The starting design is an antibody Fv with no reliably predicted position on its target, the CRISPR-associated endoribonuclease Cas2 from Bacillota. All structures and binding outcomes described here are computed, and none is measured.

Target sequence: MKHFIITYDIKDDKRRSAIYKTLRNYAIPVQLSVFEACLKEENYIMLRYKLERLMRKNEDSIIFYRQCSRCEEDIIRLGASPEPFSDGIYIV

Starting design: VH: QVQLQQSGPRLVRPSQTLSLTCAISGDSISSSDQARSWIRQSPSRGLEWLGRTFPLLEGENDYAVSVKSRITVNPDTSRNQFTLQLNSVTPEDTALYYCARSKILSTDFEIWGQGTLVTVSS VL: QSALTQPASVSGSPGQSITISCTGTSSDSLDDHDVSWYQQHPDKAPKVLLYENNGRYSGVSSRFSGSKSGNTASLTISGLQAEDQADYHCSSFSYDELHVFGGGTKLTVL

This is the structural model for those sequences.
């Protein structure tokens, strides 16, 4: 399993909506343009494939920050942030 | 070495279903990073990609808009092969059909089958 | 209509360099997409030469090189040889059609 923080900056409203909908199938939204995911290798590859098809490489940005398993325990959540993996059933 | 071996009928009547099979040797269809595609070539339209399957991710198939209502691409992991079904064919479906392999994150068809010329005619 | 435009034919003499162009559309500009190139000899399946605009697949001669500027990609063959006589196809992604090929260019070696 790979744990990611996924951020995006998409310039077009229609593309941004499509990217958001795609991310919801693989990850949990934690902020407006930020998702967290825990993914098997094949689902990480498929998510990248789908996002790369939707984005325009010369205008848009999507960043996957890989988190080590020990670093996941050190995440500090202030305010109204959801707990994306607290129930232990979110695996893709 | 990895090879794709095609089989299927070379003559199909209009309104029937075109069915082709691509057998894989030297490689497993169950590889997690690969996709399997069908491409056809005709003098009038050149090379046309038709669709692909992601064998480990059933339900994630992609199809070209021009054939989306008529096409199915299916993996068969038990026989290490994949198939093309194209329904309701017309003479405009006459073409040289290829199967091909790519990696999911690459758009390139690294390995091609030998090609099967299919004629749709009465 | 092919979504990618290539010249129908080009010719060159042995030892020369030739360039084959590939142009996208206004809605699917090649500025947004990586371009790949294929060589196809008569009665053979296409063979991939270049990926990601200018990367060469293993076993492809360094005489083949690629570039892309704006909406136009180019394949350059230097040191032209008789065996380079073939059809050449560009390909890319399309937002609407997912995967597209150019109409192909017949290279004649004189």
């Amino acid at each position: 399993m790979k744990h990611f923080i996924i951020t995006y900056d998409i310039k077009d409203d229609k593309r941004r909506s499509a990217i958001y909908k795609t991310l919801r199938n693989y990850a949990i939204p934690v902020q407006l343009s930020v998702f967290e995911a825990c993914l098997k290798e094949e689902n990480y590859i498929m998510l990248r494939y789908k996002l790369e098809r939707l984005m325009r490489k010369n205008e848009d940005s999507i960043i996957f920050y890989r988190q080590c398993s020990r670093c996941e325990e050190d995440i500090i959540r202030l305010g109204a942030s959801p707990e994306p993996f607290s129930d232990g059933i979110y695996i893709v | 070495q990895v090879q794709l071996q095609q089989s299927g009928p070379r003559l199909v009547r209009p309104s029937q279903t075109l069915s082709l099979t691509c057998a894989i040797s030297g490689d497993s269809i169950s590889s997690s990073d690969q996709a399997r595609s069908w491409i056809r070539q005709s003098p009038s339209r050149g090379l046309e990609w038709l669709g692909r399957t992601f064998p480990l991710l059933e339900g994630e198939n992609d199809y070209a808009v021009s054939v989306k209502s008529r096409i199915t691409v299916n993996p068969d992991t038990s026989r290490n092969q994949f198939t093309l079904q194209l329904n309701s064919v017309t003479p405009e479906d006459t073409a040289l059909y290829y199967c091909a392999r790519s990696k999911i994150l690459s758009t390139d068809f690294e390995i091609w089958g030998q090609g099967t010329l299919v004629t749709v005619s009465s | 209509q092919s979504a990618l435009t290539q010249p129908a034919s080009v010719s060159g003499s042995p030892g020369q360099s030739i360039t084959i162009s590939c142009t996208g559309t206004s809605s699917d500009s090649l500025d947004d997409h990586d371009v790949s190139w294929y060589q196809q000899h008569p009665d053979k399946a296409p063979k991939v030469l270049l990926y990601e605009n200018n990367g060469r697949y293993s076993g492809v001669s360094s005489r083949f090189s690629g570039s892309k500027s704006g909406n136009t990609a180019s394949l350059t063959i230097s040191g032209l040889q008789a065996e380079d006589q073939a059809d050449y196809h560009c390909s890319s992604f399309s937002y609407d059609e997912l995967h597209v090929f150019g109409g192909g260019t017949k290279l004649t070696v004189l």

Residues are numbered sequentially along each chain, not by an antibody scheme. Binder residues are labelled heavy or light.

Trial 1, heavy I104N + light H99R, underperforms the starting design in silico. It makes a hydrophobic CDR-H3 residue polar and puts a long cation in CDR-L3. Neither design docks convincingly, so contacts cannot explain the result.

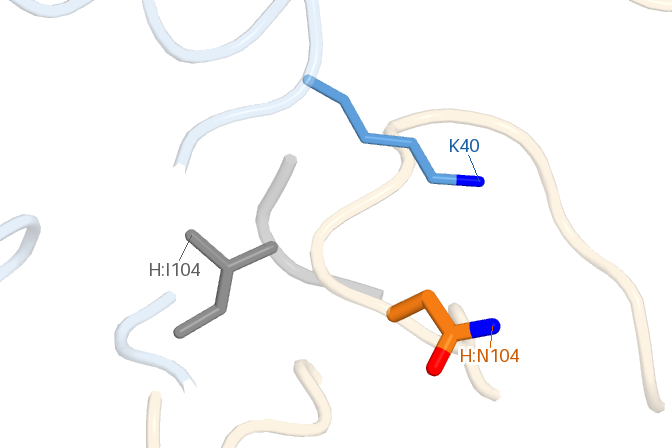
Heavy I104N near target Lys40, with the old binder laid onto the new pose (old side chain gray, new one orange, target residues blue). Here and below, any dashes link polar atoms that lie close in one sampled model; the description keeps to bonds found in a majority of the models.

In trial 2, heavy F54I + heavy L57Y also underperforms the start. CDR-H2 loses an aromatic ring at one position and gains one at another, and the binder's placement stays uncertain.

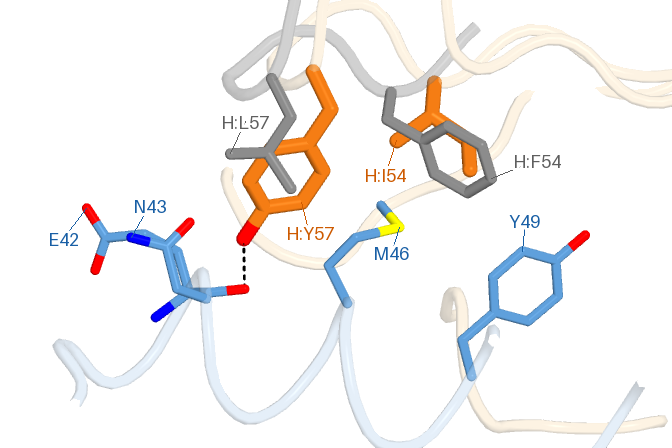
Heavy F54I + heavy L57Y with target Glu42, Asn43, Met46 and Tyr49.

Trial 3 tests light D32S + light Y95R, which underperforms. Removing an acid from CDR-L1 and adding arginine to CDR-L3 makes the light chain more positive without producing a dependable pose.

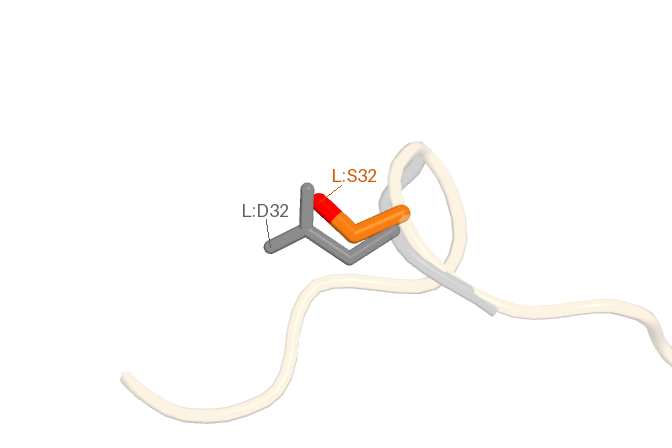
Light D32S, with the old binder laid onto the new pose and no target residue close enough to draw.

Heavy I104W, in trial 4, underperforms as well. A broad indole replaces a compact branched side chain, but with the pose unresolved the loss cannot be traced to any contact.

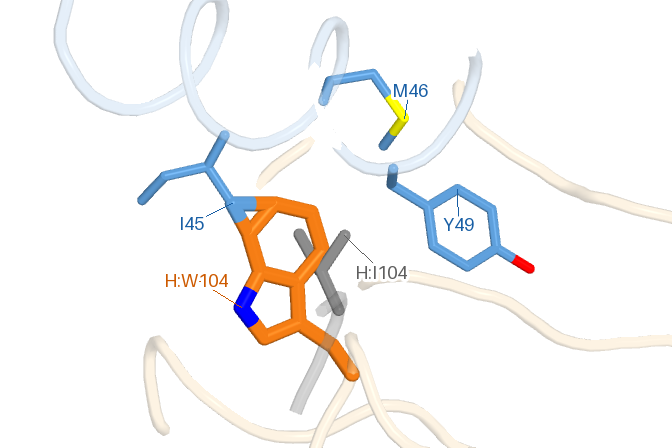
Heavy I104W with target Ile45, Met46 and Tyr49.

Trial 5 combines heavy I104Y + light F93L and underperforms the start. CDR-H3 gains a ring as CDR-L3 loses one. No interface is defined, and the two effects cannot be separated.

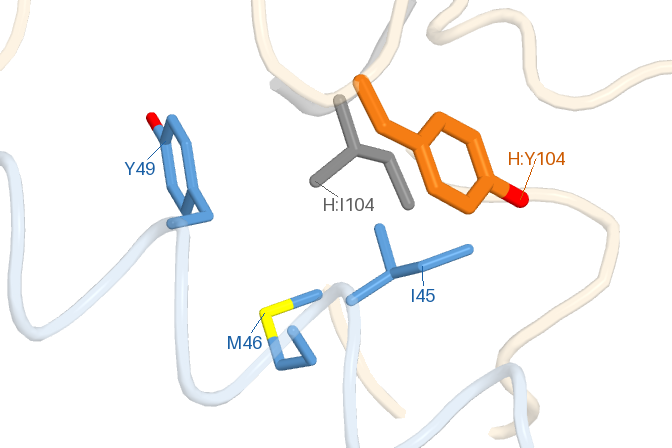
Heavy I104Y with target Ile45, Met46 and Tyr49.

With heavy L57Y + heavy L105V, trial 6 underperforms in silico. One leucine becomes aromatic and the other is shortened, and docking remains ambiguous. Both variants with heavy Tyr57 fall behind, though each carries a second edit.

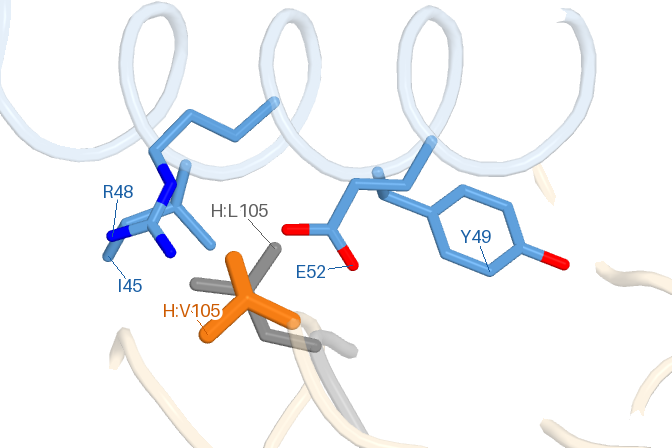
Heavy L105V with target Ile45, Arg48, Tyr49 and Glu52.

Trial 7, heavy L105H + light Y95W, likewise underperforms. CDR-H3 becomes more polar and CDR-L3 bulkier, with no trustworthy contacts to show which matters.

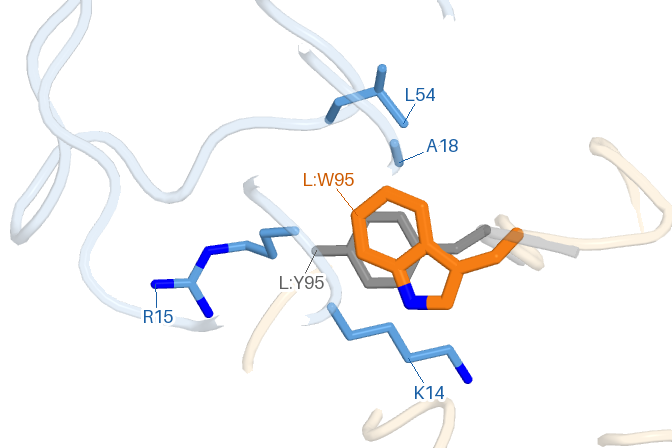
Light Y95W near target Lys14, Arg15, Ala18 and Leu54, with the old binder laid onto the new pose.

In trial 8, heavy R52Y underperforms the start. Exchanging a positive charge in CDR-H2 for a phenol leaves the pose unsettled and the cause unknown.

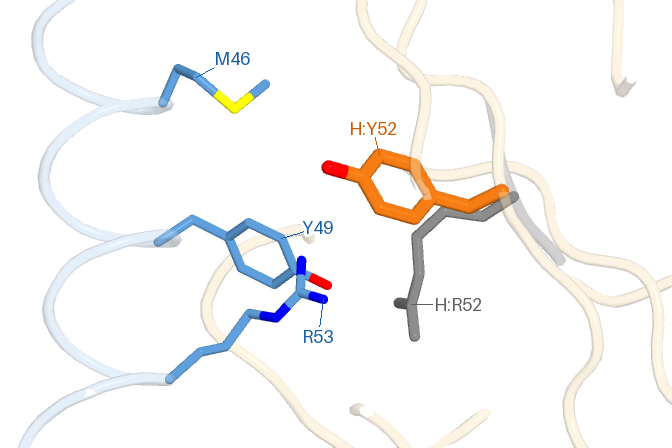
Heavy R52Y with target Met46, Tyr49 and Arg53.

In trial 9, heavy L57M outperforms the start in silico and becomes the best design so far. The binder now takes a defined pose, with heavy Met57 against target Glu42 and Met46, one helical turn apart. Methionine is hydrophobic like leucine but longer and unbranched, so it may follow the helix surface more easily than leucine or a rigid tyrosine. As the only edit, it accounts for the gain.

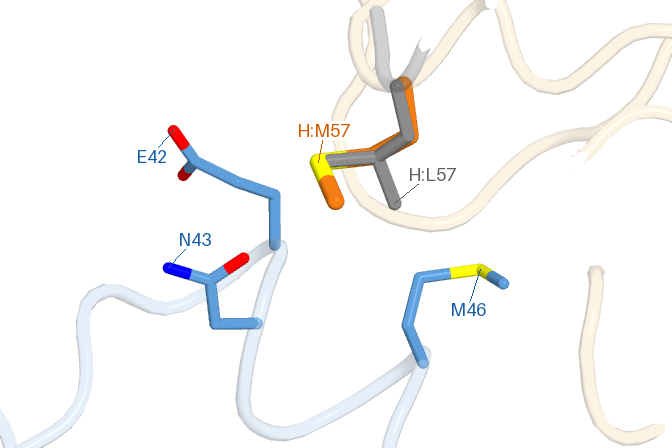
Heavy L57M with target Glu42, Asn43 and Met46.

Trial 10 adds heavy E60R + light Y95R and underperforms the best design so far by a wide margin. Before the edits, heavy Glu60 rests on target Met46 and forms a salt bridge with target Lys50, while light Tyr95 lies against target Arg53 and Arg56. Afterwards the defined pose is gone. Both edits put positive charge where the target is already basic, so repulsion is a plausible cause.

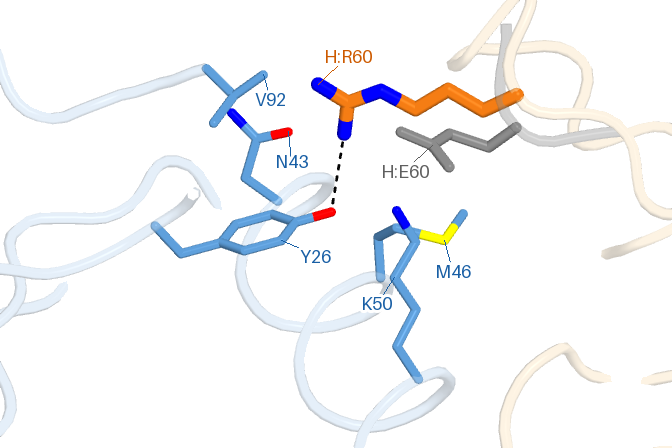
Heavy E60R with target Tyr26, Asn43, Met46, Lys50 and Val92.

Heavy L105W + light L98Y, in trial 11, greatly underperforms. In the parent, heavy Leu105 fits against target Arg48 and Tyr49, and light Leu98 against target Arg53. The variant cannot be placed reliably. The larger rings may crowd the interface, although either edit could be responsible.

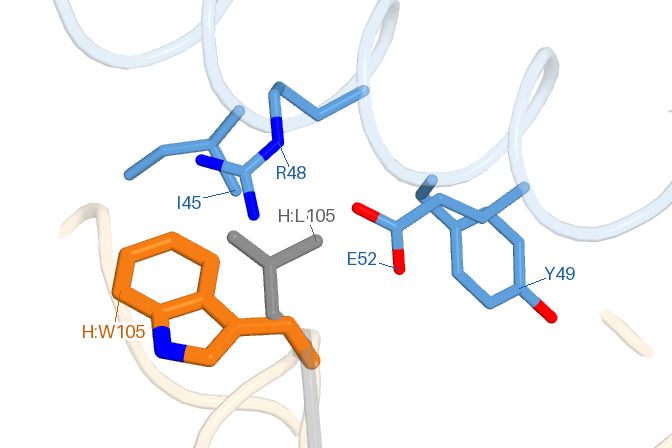
Heavy L105W with target Ile45, Arg48, Tyr49 and Glu52, the variant laid onto the earlier design's pose.

Trial 12, light S27Q, performs about level with the best design so far and is not kept. Serine and glutamine both only graze target Arg56, as expected of a peripheral position. Light Leu98 loses its contact with target Arg53 at no evident cost, which suggests that this contact contributes little.

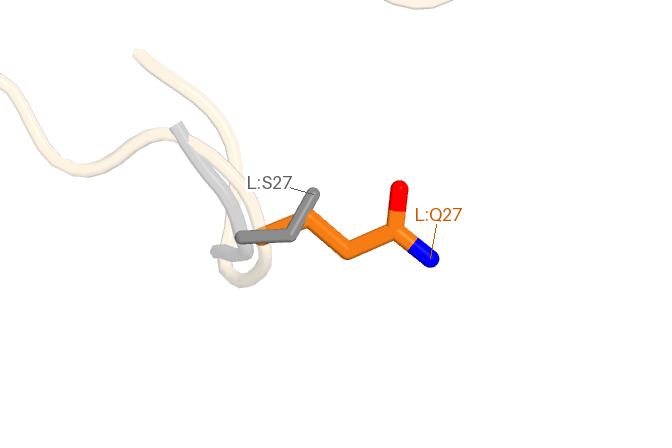
Light S27Q, with no target residue close enough to draw.

Trial 13 tests heavy E60R alone, and it underperforms. The salt bridge to target Lys50 and the contact with target Met46 give way to an uncertain pose, supporting a need for the acid. The drop is smaller than in trial 10, so light Y95R probably adds its own penalty there.

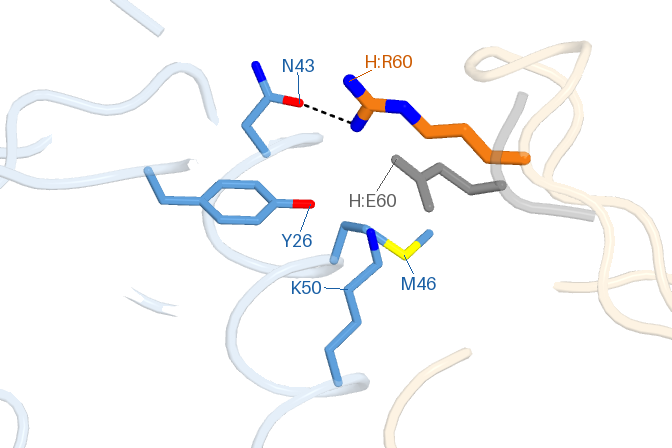
Heavy E60R with target Tyr26, Asn43, Met46 and Lys50.

In trial 14, heavy S32A + light D32Y outperforms the best design so far, and both edits join heavy L57M. Heavy Ala32 lies against target Glu42, just as the serine does. Light Asp32 only skims target Lys57 and Asn58, whereas light Tyr32 lies against target Arg56 and Asn58, hydrogen-bonds to that arginine and makes a backbone-to-backbone hydrogen bond with target Lys57.

Elsewhere, light Asp34 gains a salt bridge with target Lys57, light Asp31 reaches target Asn58 and heavy Leu105 reaches target Ile45, while light Tyr95 leaves target Arg56. Tyrosine offers both a flat surface and a hydroxyl, and may help seat CDR-L1 along this polar target loop, but neither edit is tested alone.

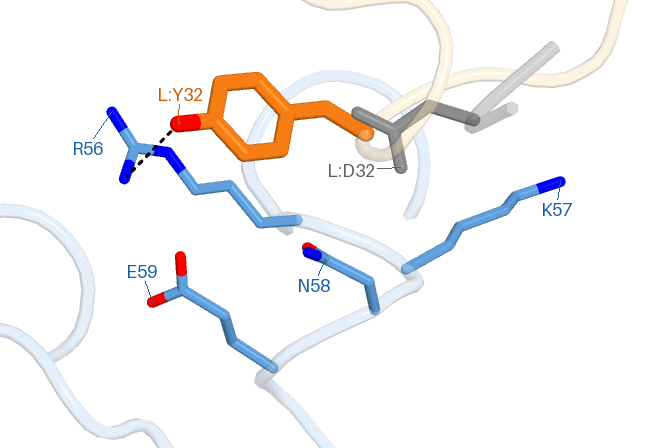
Light D32Y with target Arg56, Lys57, Asn58 and Glu59.

Trial 15, heavy I104W + light D34W, underperforms severely in silico. The edits replace heavy Ile104, which sits against target Ile45 and Tyr49, and light Asp34, which touches target Lys57 and pairs with its charge. No clear pose survives. Tryptophan cannot form that salt bridge and may be too bulky at heavy position 104, which would also fit trial 4.

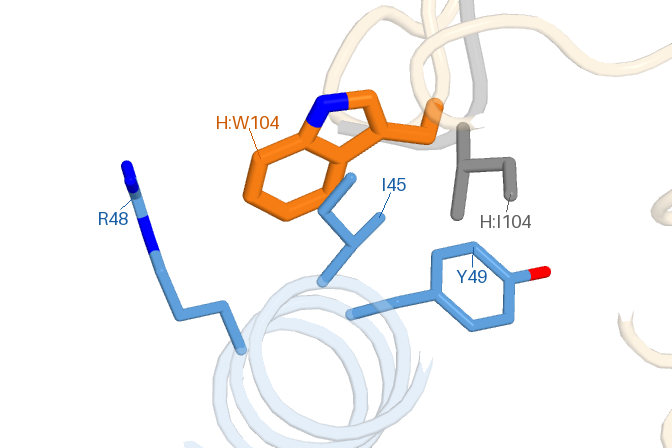
Heavy I104W with target Ile45, Arg48 and Tyr49.

With heavy T107G + light F93L, trial 16 outperforms the best design so far, and both edits are kept. Heavy position 107 has no persistent target contact as either threonine or glycine. Light Phe93 touches target Arg53, whereas the leucine makes no lasting contact. Elsewhere, heavy Ala32 gains contact with target Glu41, heavy Leu56 with target Glu42 and light Tyr95 with target Arg53, while light Tyr32 loses its hydrogen bonds to target Arg56 and Lys57.

Contacts at the edited sites do not explain the gain, though smaller residues might let the loops settle differently. Light F93L also appears in the underperforming trial 5, with another partner and background, so neither edit can be credited separately.

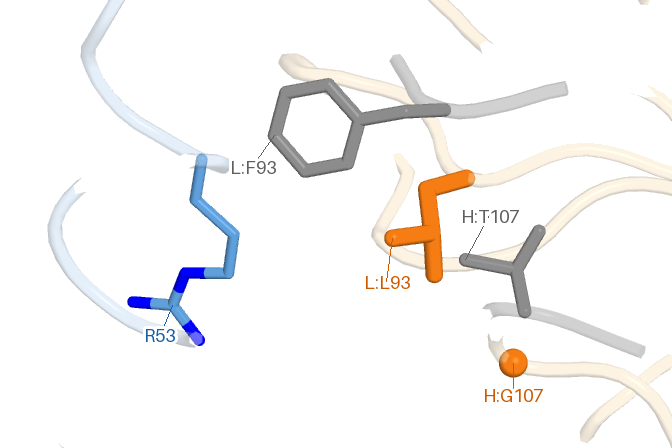
Heavy T107G + light F93L with target Arg53.

The best design overall is that of trial 16, carrying heavy S32A + heavy L57M + heavy T107G + light D32Y + light F93L. It far outperforms the start in silico, and its interface is predicted with moderate confidence.

Final design: VH: QVQLQQSGPRLVRPSQTLSLTCAISGDSISSADQARSWIRQSPSRGLEWLGRTFPLMEGENDYAVSVKSRITVNPDTSRNQFTLQLNSVTPEDTALYYCARSKILSGDFEIWGQGTLVTVSS VL: QSALTQPASVSGSPGQSITISCTGTSSDSLDYHDVSWYQQHPDKAPKVLLYENNGRYSGVSSRFSGSKSGNTASLTISGLQAEDQADYHCSSLSYDELHVFGGGTKLTVL

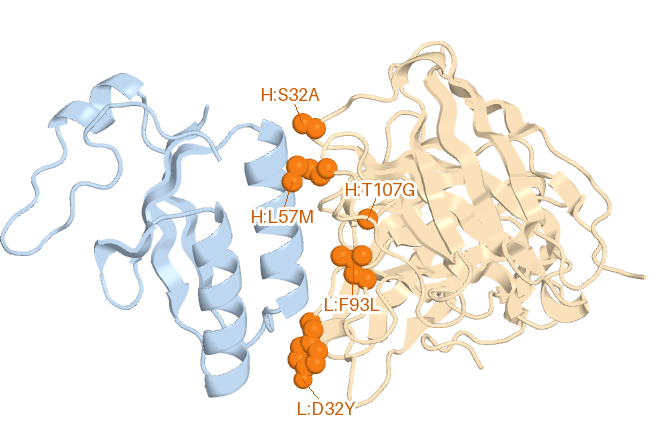
The whole final complex, with the target pale blue, the binder pale orange and side chains that differ from the start as orange spheres.

The predictions favor a binder that covers the target helix around Ile45, Met46 and Tyr49 with hydrophobic side chains. The clearest preference is for flexible methionine at heavy 57, against target Met46. Medium-sized aliphatic residues suit heavy 104 and 105, which both meet target Ile45 and Tyr49. Heavy Phe54 spans target Met46 and Tyr49, heavy Ala32 and Leu56 cover target Glu42, and framework residue heavy Asp62 hydrogen-bonds to target Tyr49.

Along the adjoining basic stretch, the predictions favor acids facing lysines and tyrosines facing arginines. Heavy Glu60 pairs with target Lys50 and light Asp34 with target Lys57, while light Asp31 hydrogen-bonds to target Asn58. Light Tyr32 lies against target Arg56 and Asn58, and light Tyr95 lies against target Arg53 and hydrogen-bonds to the backbone of target Met55. Heavy Gly107 and light Leu93 are favored as a pair, without steady target contacts of their own.

The predictions most directly disfavor arginine at heavy 60 and tryptophan at heavy 104. On the weaker evidence of paired edits, they also argue against polar or aromatic replacements at heavy 104 and 105, tyrosine at heavy 57, arginine at light 95 and tryptophan in place of the acid at light 34.